How does a protein grip a helical surface where aromatic and aliphatic side chains lie right beside charged ones? It has to cover the greasy parts without stranding a charge away from water or a partner. That was the problem posed by a Caenorhabditis VPS37 C-terminal domain-containing protein, and the binder was a nanobody. Every structure and effect described here came from computer modelling, so each is a prediction that no experiment has checked.

The target sequence: MATQLEAMHMELARMDQELADLEVQLVDAHNDFDEFVGDFIDRGLPIQEGDFPDFLEHVDRIITLKERQNALEDRKAALERRVSDSCLVSPCPRLF

The starting nanobody, numbered sequentially rather than by an antibody scheme: QVQLQESGGGLEQPGGSLRLSCATSGVTFSLSVIGWYRQAPGKQRELVATFTLDDDTLYADFVEGRFTISRDNAKNTVYLQMNGLRPEDTAVYYCHAGTRDRALREILEYWGQGTQVTVSS

The two are predicted to dock like this:
């Protein structure tokens, strides 16, 4: 019980670190997208069909990171429920 | 299956107005970019107005505040309100979506058939 509960708290901490890393990557991806769009605005140029591969690459990166973040949040919530259920059966301190 | 169908094009006089509609099916707006592009004869398709992620919008410089993009999530429809029409706005207007295909794990592009907008000179 205690060793397995301790392992679950360690996994929650790893998930929290991964979520923090994803948030940094999302901010970077949004900044890169804003810079790409801003280059066209600064030059007074239209975004044309020939630009779409690059435009959609930025969009794909952002969506991909959001999907990974959502999936990890779901996995974290499921593990948190397992920890909570273990504490209802036997008392345990929360590790923070 | 993603499908896009435009309507609302036609012939107008300079200074006139048109409202274009793009009926969508199979598009999740929160995970897609979707908007309007136009193609005049002999030119590439160019961005007119689009929703980007997080409900932001992007307009081409030539729009100069004359057009407004909007959407109705309940009807799965995106609109382009075009006011102050000029002869240089004459083009085929296309609805376009870039949306993620979950099976392929990549963004795919979808285009409507286009609707002709003609502004008399």
């Amino acid at each position: 019980m205690a060793t397995q509960l301790e392992a679950m708290h360690m996994e929650l901490a790893r998930m929290d670190q991964e979520l923090a890393d994803l948030e940094v990557q999302l901010v970077d991806a949004h900044n890169d997208f804003d810079e790409f769009v801003g280059d066209f605005i600064d030059r007074g140029l239209p975004i044309q069909e020939g630009d779409f591969p690059d435009f959609l690459e930025h969009v794909d990166r952002i969506i991909t990171l959001k999907e990974r973040q959502n999936a990890l949040e779901d996995r974290k919530a499921a593990l948190e429920r397992r920890v909570s259920d273990s504490c209802l059966v036997s008392p345990c301190p929360r590790l923070f | 299956q993603v499908q896009l169908q435009e309507s609302g094009g036609g012939l107008e006089q300079p200074g006139g107005s048109l409202r274009l509609s793009c009926a969508t099916s199979g598009v999740t707006f929160s995970l897609s970019v979707i908007g309007w592009y136009r193609q005049a004869p002999g030119k590439q398709r160019e961005l007119v107005a689009t929703f980007t992620l997080d409900d932001d919008t992007l307009y081409a410089d030539f729009v100069e505040g004359r057009f407004t993009i909007s959407r109705d999530n309940a009807k799965n429809t995106v609109y382009l309100q075009m006011n102050g029409l000029r002869p240089e706005d004459t083009a085929v207007y296309y609805c376009h979506a870039g949306t993620r295909d979950r099976a392929l794990r990549e963004i795919l592009e979808y285009w409507g058939q286009g609707t002709q907008v003609t502004v008399s000179s």

The first mutant was E106R/I107L, in CDR3. The nanobody's E106 grazed target D60, while I107 lay against target L56, V59 and D60. The pair probably made no real difference to binding, and the starting design stayed the current lead. Leucine kept the same partners, as an isomer might, and arginine found no steady contact despite its charge being opposite to that of D60.

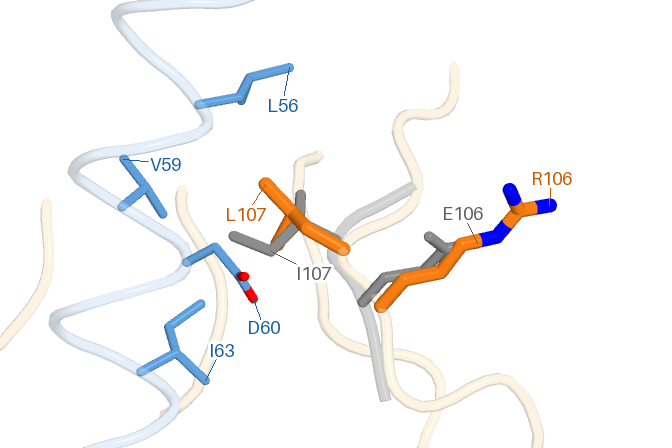
E106R/I107L beside target L56, V59, D60 and I63, with old side chains gray, new ones orange and target residues blue. Here and below, any dashes link polar atoms that lie close in one sampled model; the discussion ignores those that don't recur across predictions.

Next came T52V/E106R, combining the same charge reversal with a substitution in CDR2, where T52 rested on target F33. This mutant was predicted to bind far more strongly and became the current lead. Valine stayed on F33, and R106 only brushed D60. Elsewhere, nanobody E46 gained target P46 and Q48, and nanobody L53 settled on target K66 as D54 lost its salt bridge to that lysine. Trading a hydroxyl for a methyl plausibly suited the aromatic neighbor, although neither substitution was tested alone.

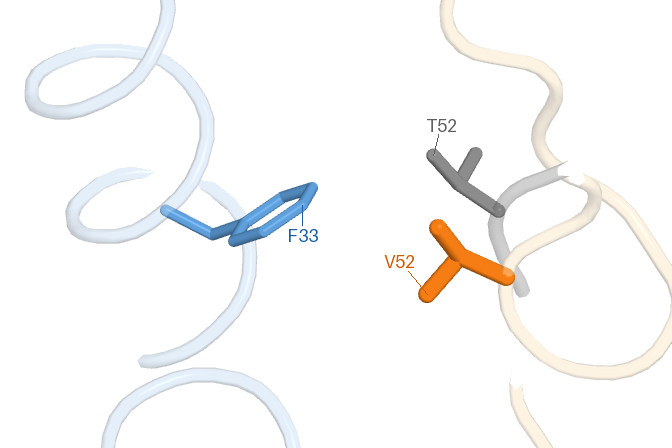
T52V beside target F33.

I107V shortened the CDR3 side chain that covered target L56, V59 and D60. With it, the modelled complex was weaker, and the lead was kept. Valine held L56 and D60 but lost V59, suggesting that it was too short to fill the space.

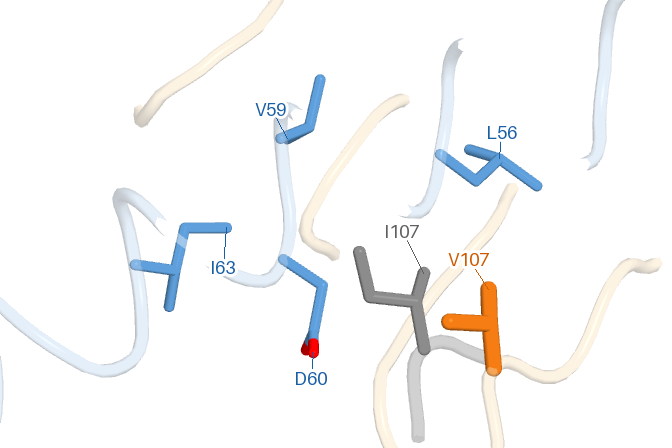
I107V beside target L56, V59, D60 and I63.

I107Y put an aromatic ring on that same patch of the target. In terms of predicted binding, this was a large step backward. Tyrosine reached target I63 but gave up V59, and framework W111 came off target F52. The broad, rigid ring seemed to fit poorly enough to disturb packing farther away.

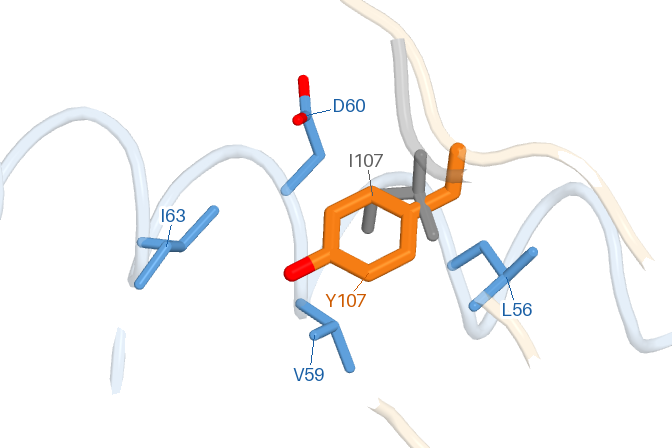
I107Y beside target L56, V59, D60 and I63.

L58E/R100Y changed two loops at once. In CDR2, L58 packed against target V37 and F55; in CDR3, R100 made a salt bridge to target D60, hydrogen-bonded to T64 and leaned on I63. The pair probably impaired binding severely and was dropped. The new glutamate lay on target F33, near the like charge of D34, while tyrosine touched I63 and E67 without replacing the polar bonds. Either the repulsion or the lost bonds could have been costly.

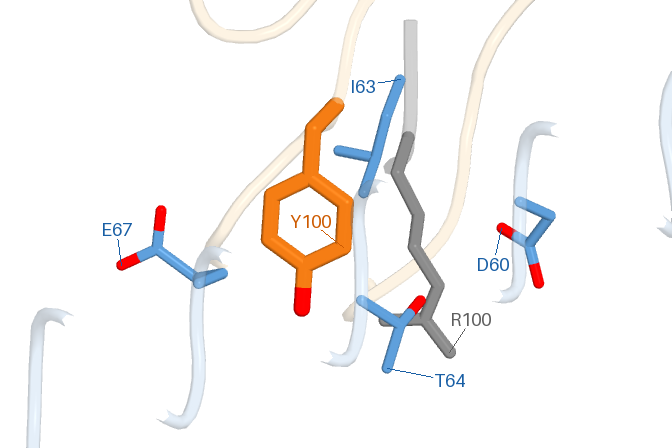
R100Y beside target D60, I63, T64 and E67.

In T50I/R102H, the substitutions fell on CDR2 T50, which just reached target F55, and CDR3 R102, which formed a salt bridge with target E67. The mutant was expected to bind much less strongly than the current lead. Isoleucine packed on F55, but nanobody L58 lost that ring, and histidine made no steady contact. One hydrophobic contact had apparently displaced another, while a shorter, mostly neutral side chain could not keep the salt bridge.

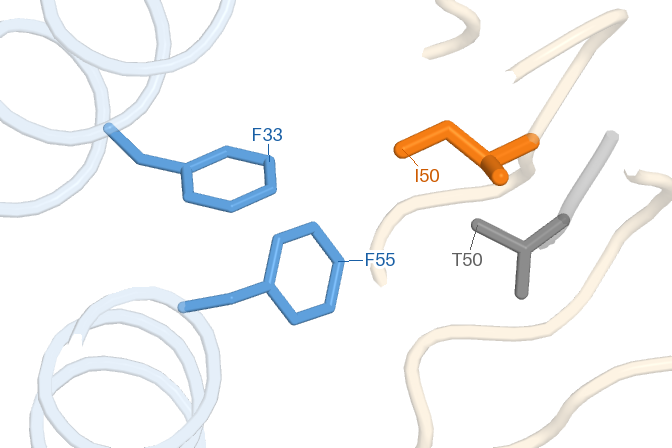
T50I beside target F33 and F55.

L53T replaced a CDR2 leucine that lay across target I62, I63 and K66. When it was introduced, the predicted complex was tighter, and this became the current lead. Threonine touched those residues only lightly, but nanobody D55 gained a salt bridge to K66, nanobody V33 reached target F55, and nanobody D61 met target I41. A smaller side chain may have let the surrounding residues settle into better positions.

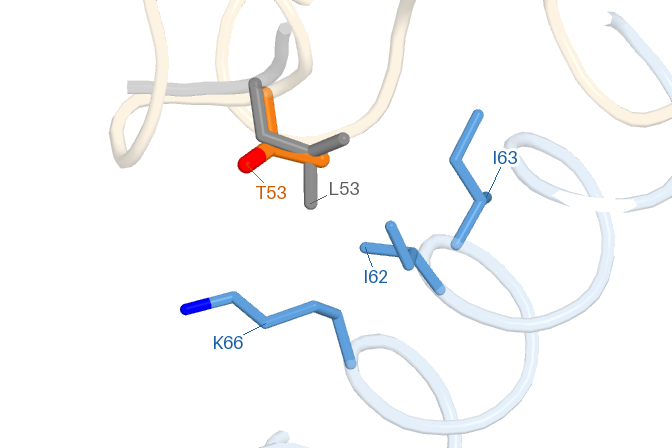
L53T beside target I62, I63 and K66.

S32G/V52Y removed a CDR1 serine that skimmed target I63 and enlarged the CDR2 valine, which by now touched target F33 and V59. For modelled binding, this was neither a gain nor a loss, so the lead stood. Glycine had no steady contact, tyrosine added target F55, and the nanobody shifted its pose. Its D56 paired with target K66, but its Y37 left target F52 and its Q44 lost a hydrogen bond to the backbone of target G50. The gains and losses seemed to cancel.

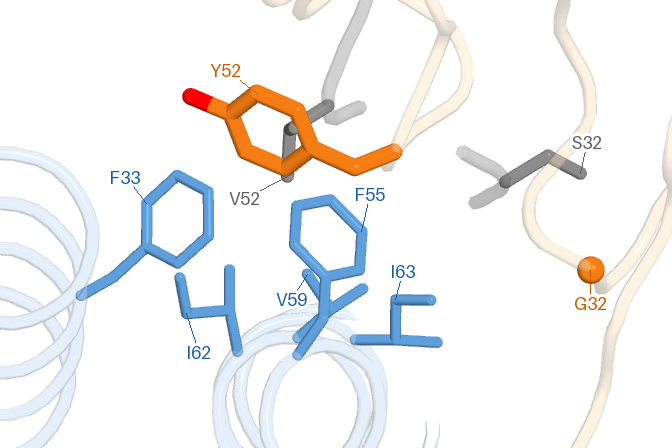
S32G/V52Y beside target F33, F55, V59, I62 and I63.

I107L/E109G returned to CDR3, where I107 was resting on target V59 and D60, and E109 on target L56. Together they probably weakened binding greatly, and they were set aside. Leucine spread over L56, V59, D60 and I63, but glycine made no steady contact, and framework R45 lost a backbone hydrogen bond to target E49. Since I107L had been tolerated in an earlier pair, suspicion fell on glycine, which removed a side chain and could have loosened the loop.

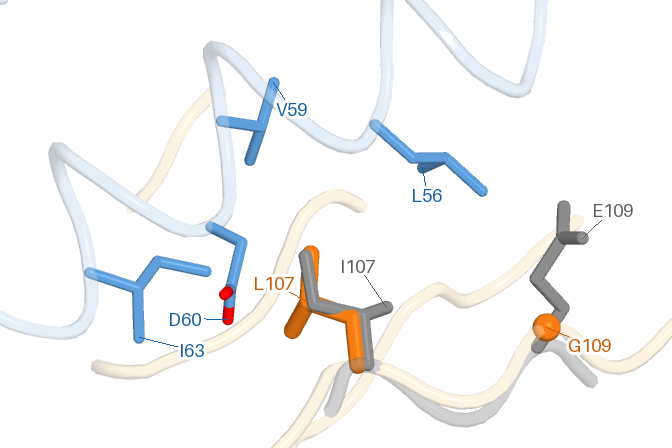
I107L/E109G beside target L56, V59, D60 and I63.

E109M changed only the nanobody glutamate lying on target L56. This mutant was computed to bind less strongly than the current lead. Methionine still packed on L56, and nanobody D61 lost target I41. The contacts did not explain the decline well, but a greasier side chain evidently offered no advantage here.

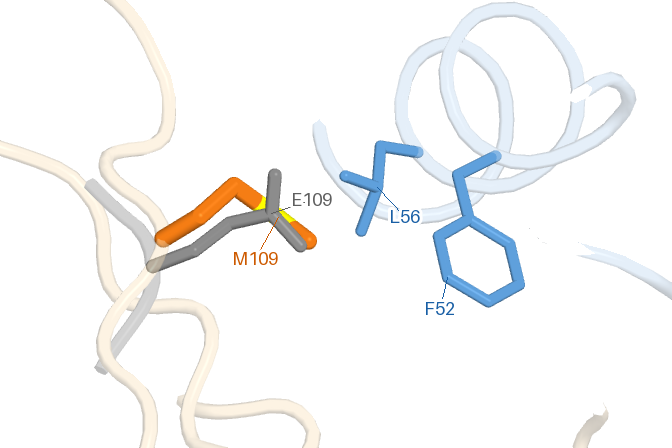
E109M beside target F52 and L56.

V33I/I107L paired two conservative substitutions. CDR1 V33 sat on target F55 and V59, and CDR3 I107 on target V59 and D60. With both introduced, the complex was predicted to be tighter, making this the current lead. I33 kept its partners and added target L56, while L107 lay on L56 and D60, although nanobody V52 lost target F33. The extra carbon at position 33 may have filled out the hydrophobic center, but its contribution could not be separated from the leucine's.

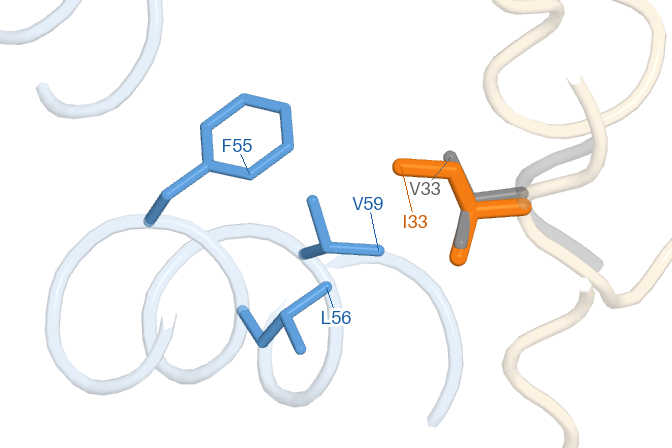
V33I beside target F55, L56 and V59.

S32T/T53N altered CDR1 S32, in light contact with target I63, and CDR2 T53, now packed on target K66. In predicted binding it was a step backward, and it was not kept. T32 still only grazed I63, while N53 left K66 for faint contacts with target H30 and I62. Nanobody D55 lost its salt bridge to K66, hinting that threonine had helped position the lysine.

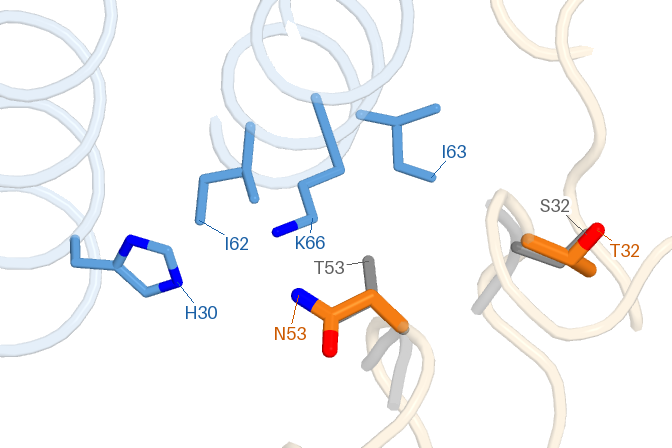
S32T/T53N beside target H30, I62, I63 and K66.

D55G/G98N removed the CDR2 aspartate paired with target K66 and added a side chain to a CDR3 glycine at the edge of target I63. This probably impaired binding severely, leaving the lead unchanged. The mutant could not be placed on the target with confidence, so there were no new contacts to interpret. Losing the charge, crowding position 98 or altering either loop's flexibility were all possible causes.

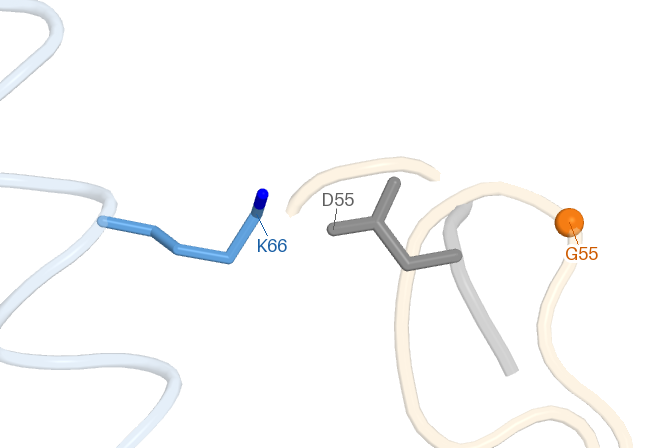
D55G beside target K66, with the mutant laid onto the earlier design's pose.

L31Q/T53E made two positions more polar: CDR1 L31, which packed on target K66 and E67, and CDR2 T53, also on K66. The mutant was expected to bind less strongly than the current lead. Glutamine merely brushed target I63, E67 and N70. Glutamate lay on target I62 rather than pairing with the lysine, and nanobody D55 again lost its salt bridge. Packing against the lysine's hydrocarbon stem may have mattered more than offering it another charge.

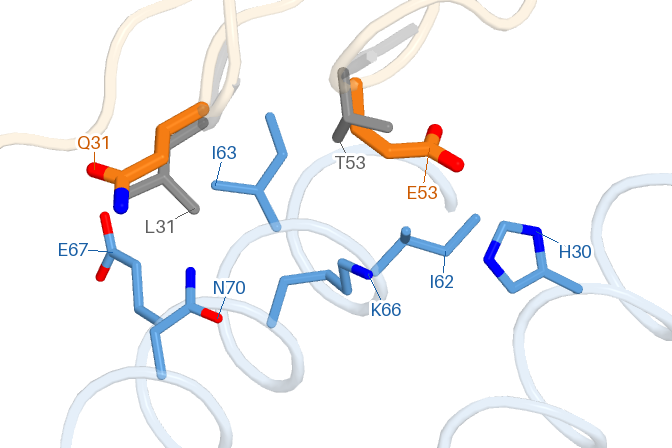
L31Q/T53E beside target H30, I62, I63, K66, E67 and N70.

L58I/L107W reshaped the CDR2 leucine on target V37 and F55 and enlarged the CDR3 leucine on target L56 and D60. When these were introduced, the modelled complex was much weaker. Isoleucine added target F33, and tryptophan added V59 and I63, but nanobody R100 lost both I63 and its hydrogen bond to target T64. The large ring may have crowded the arginine out, in keeping with tyrosine's poor showing at position 107.

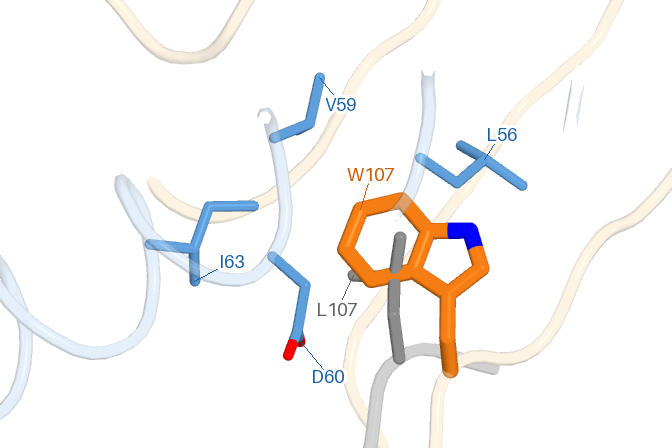
L107W beside target L56, V59, D60 and I63.

L31I/L107S changed the CDR1 leucine on target K66 and E67, along with the CDR3 leucine on target L56 and D60. For predicted binding, this was a large step back from the current lead. Isoleucine kept the same partners, while serine hydrogen-bonded to D60 and gave up L56. Hydrogen bonds that water could also supply were probably poor payment for lost hydrophobic packing, though L31I may have contributed.

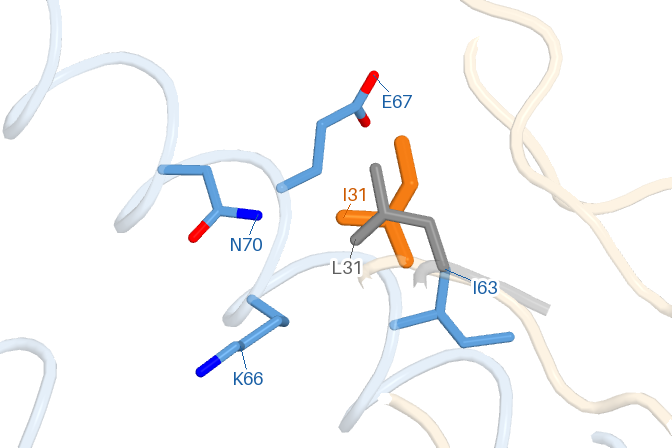
L31I beside target I63, K66, E67 and N70.

The best design overall therefore carried V33I/T52V/L53T/E106R/I107L. It was predicted to bind far better than the starting nanobody, with a confidently modelled interface.

Its sequence: QVQLQESGGGLEQPGGSLRLSCATSGVTFSLSIIGWYRQAPGKQRELVATFVTDDDTLYADFVEGRFTISRDNAKNTVYLQMNGLRPEDTAVYYCHAGTRDRALRRLLEYWGQGTQVTVSS

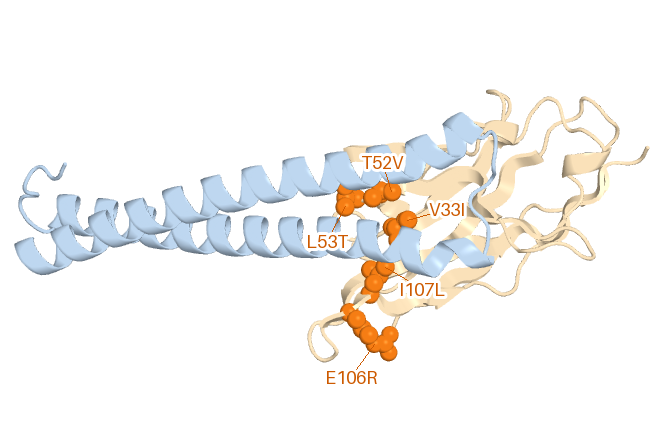
The whole final complex, with the target pale blue, the nanobody pale orange and side chains that differ from the start as orange spheres.

So what did this target want? The predictions favored moderately sized aliphatic side chains over target V37, F55, L56 and V59, supplied by nanobody I33, V52, L58 and L107. Position 107 did best with leucine or isoleucine. Beside that center, the framework covered target F52 with Y37 and W111, while nanobody residues 44 to 47 held target P46 to G50 through packing and backbone hydrogen bonds.

Around the rim, the predictions favored keeping nanobody R100 for target D60 and T64, and E109 against target L56. Target K66 was best served by a leucine at nanobody position 31, a compact threonine at 53 and an aspartate at 55. They argued against rings or smaller side chains at 107 and against methionine at 109. Less certainly, because the substitutions came in pairs, they also disfavored an acid at 58, longer polar residues at 53, glycine at 55 or 109, and giving up either R100 or R102.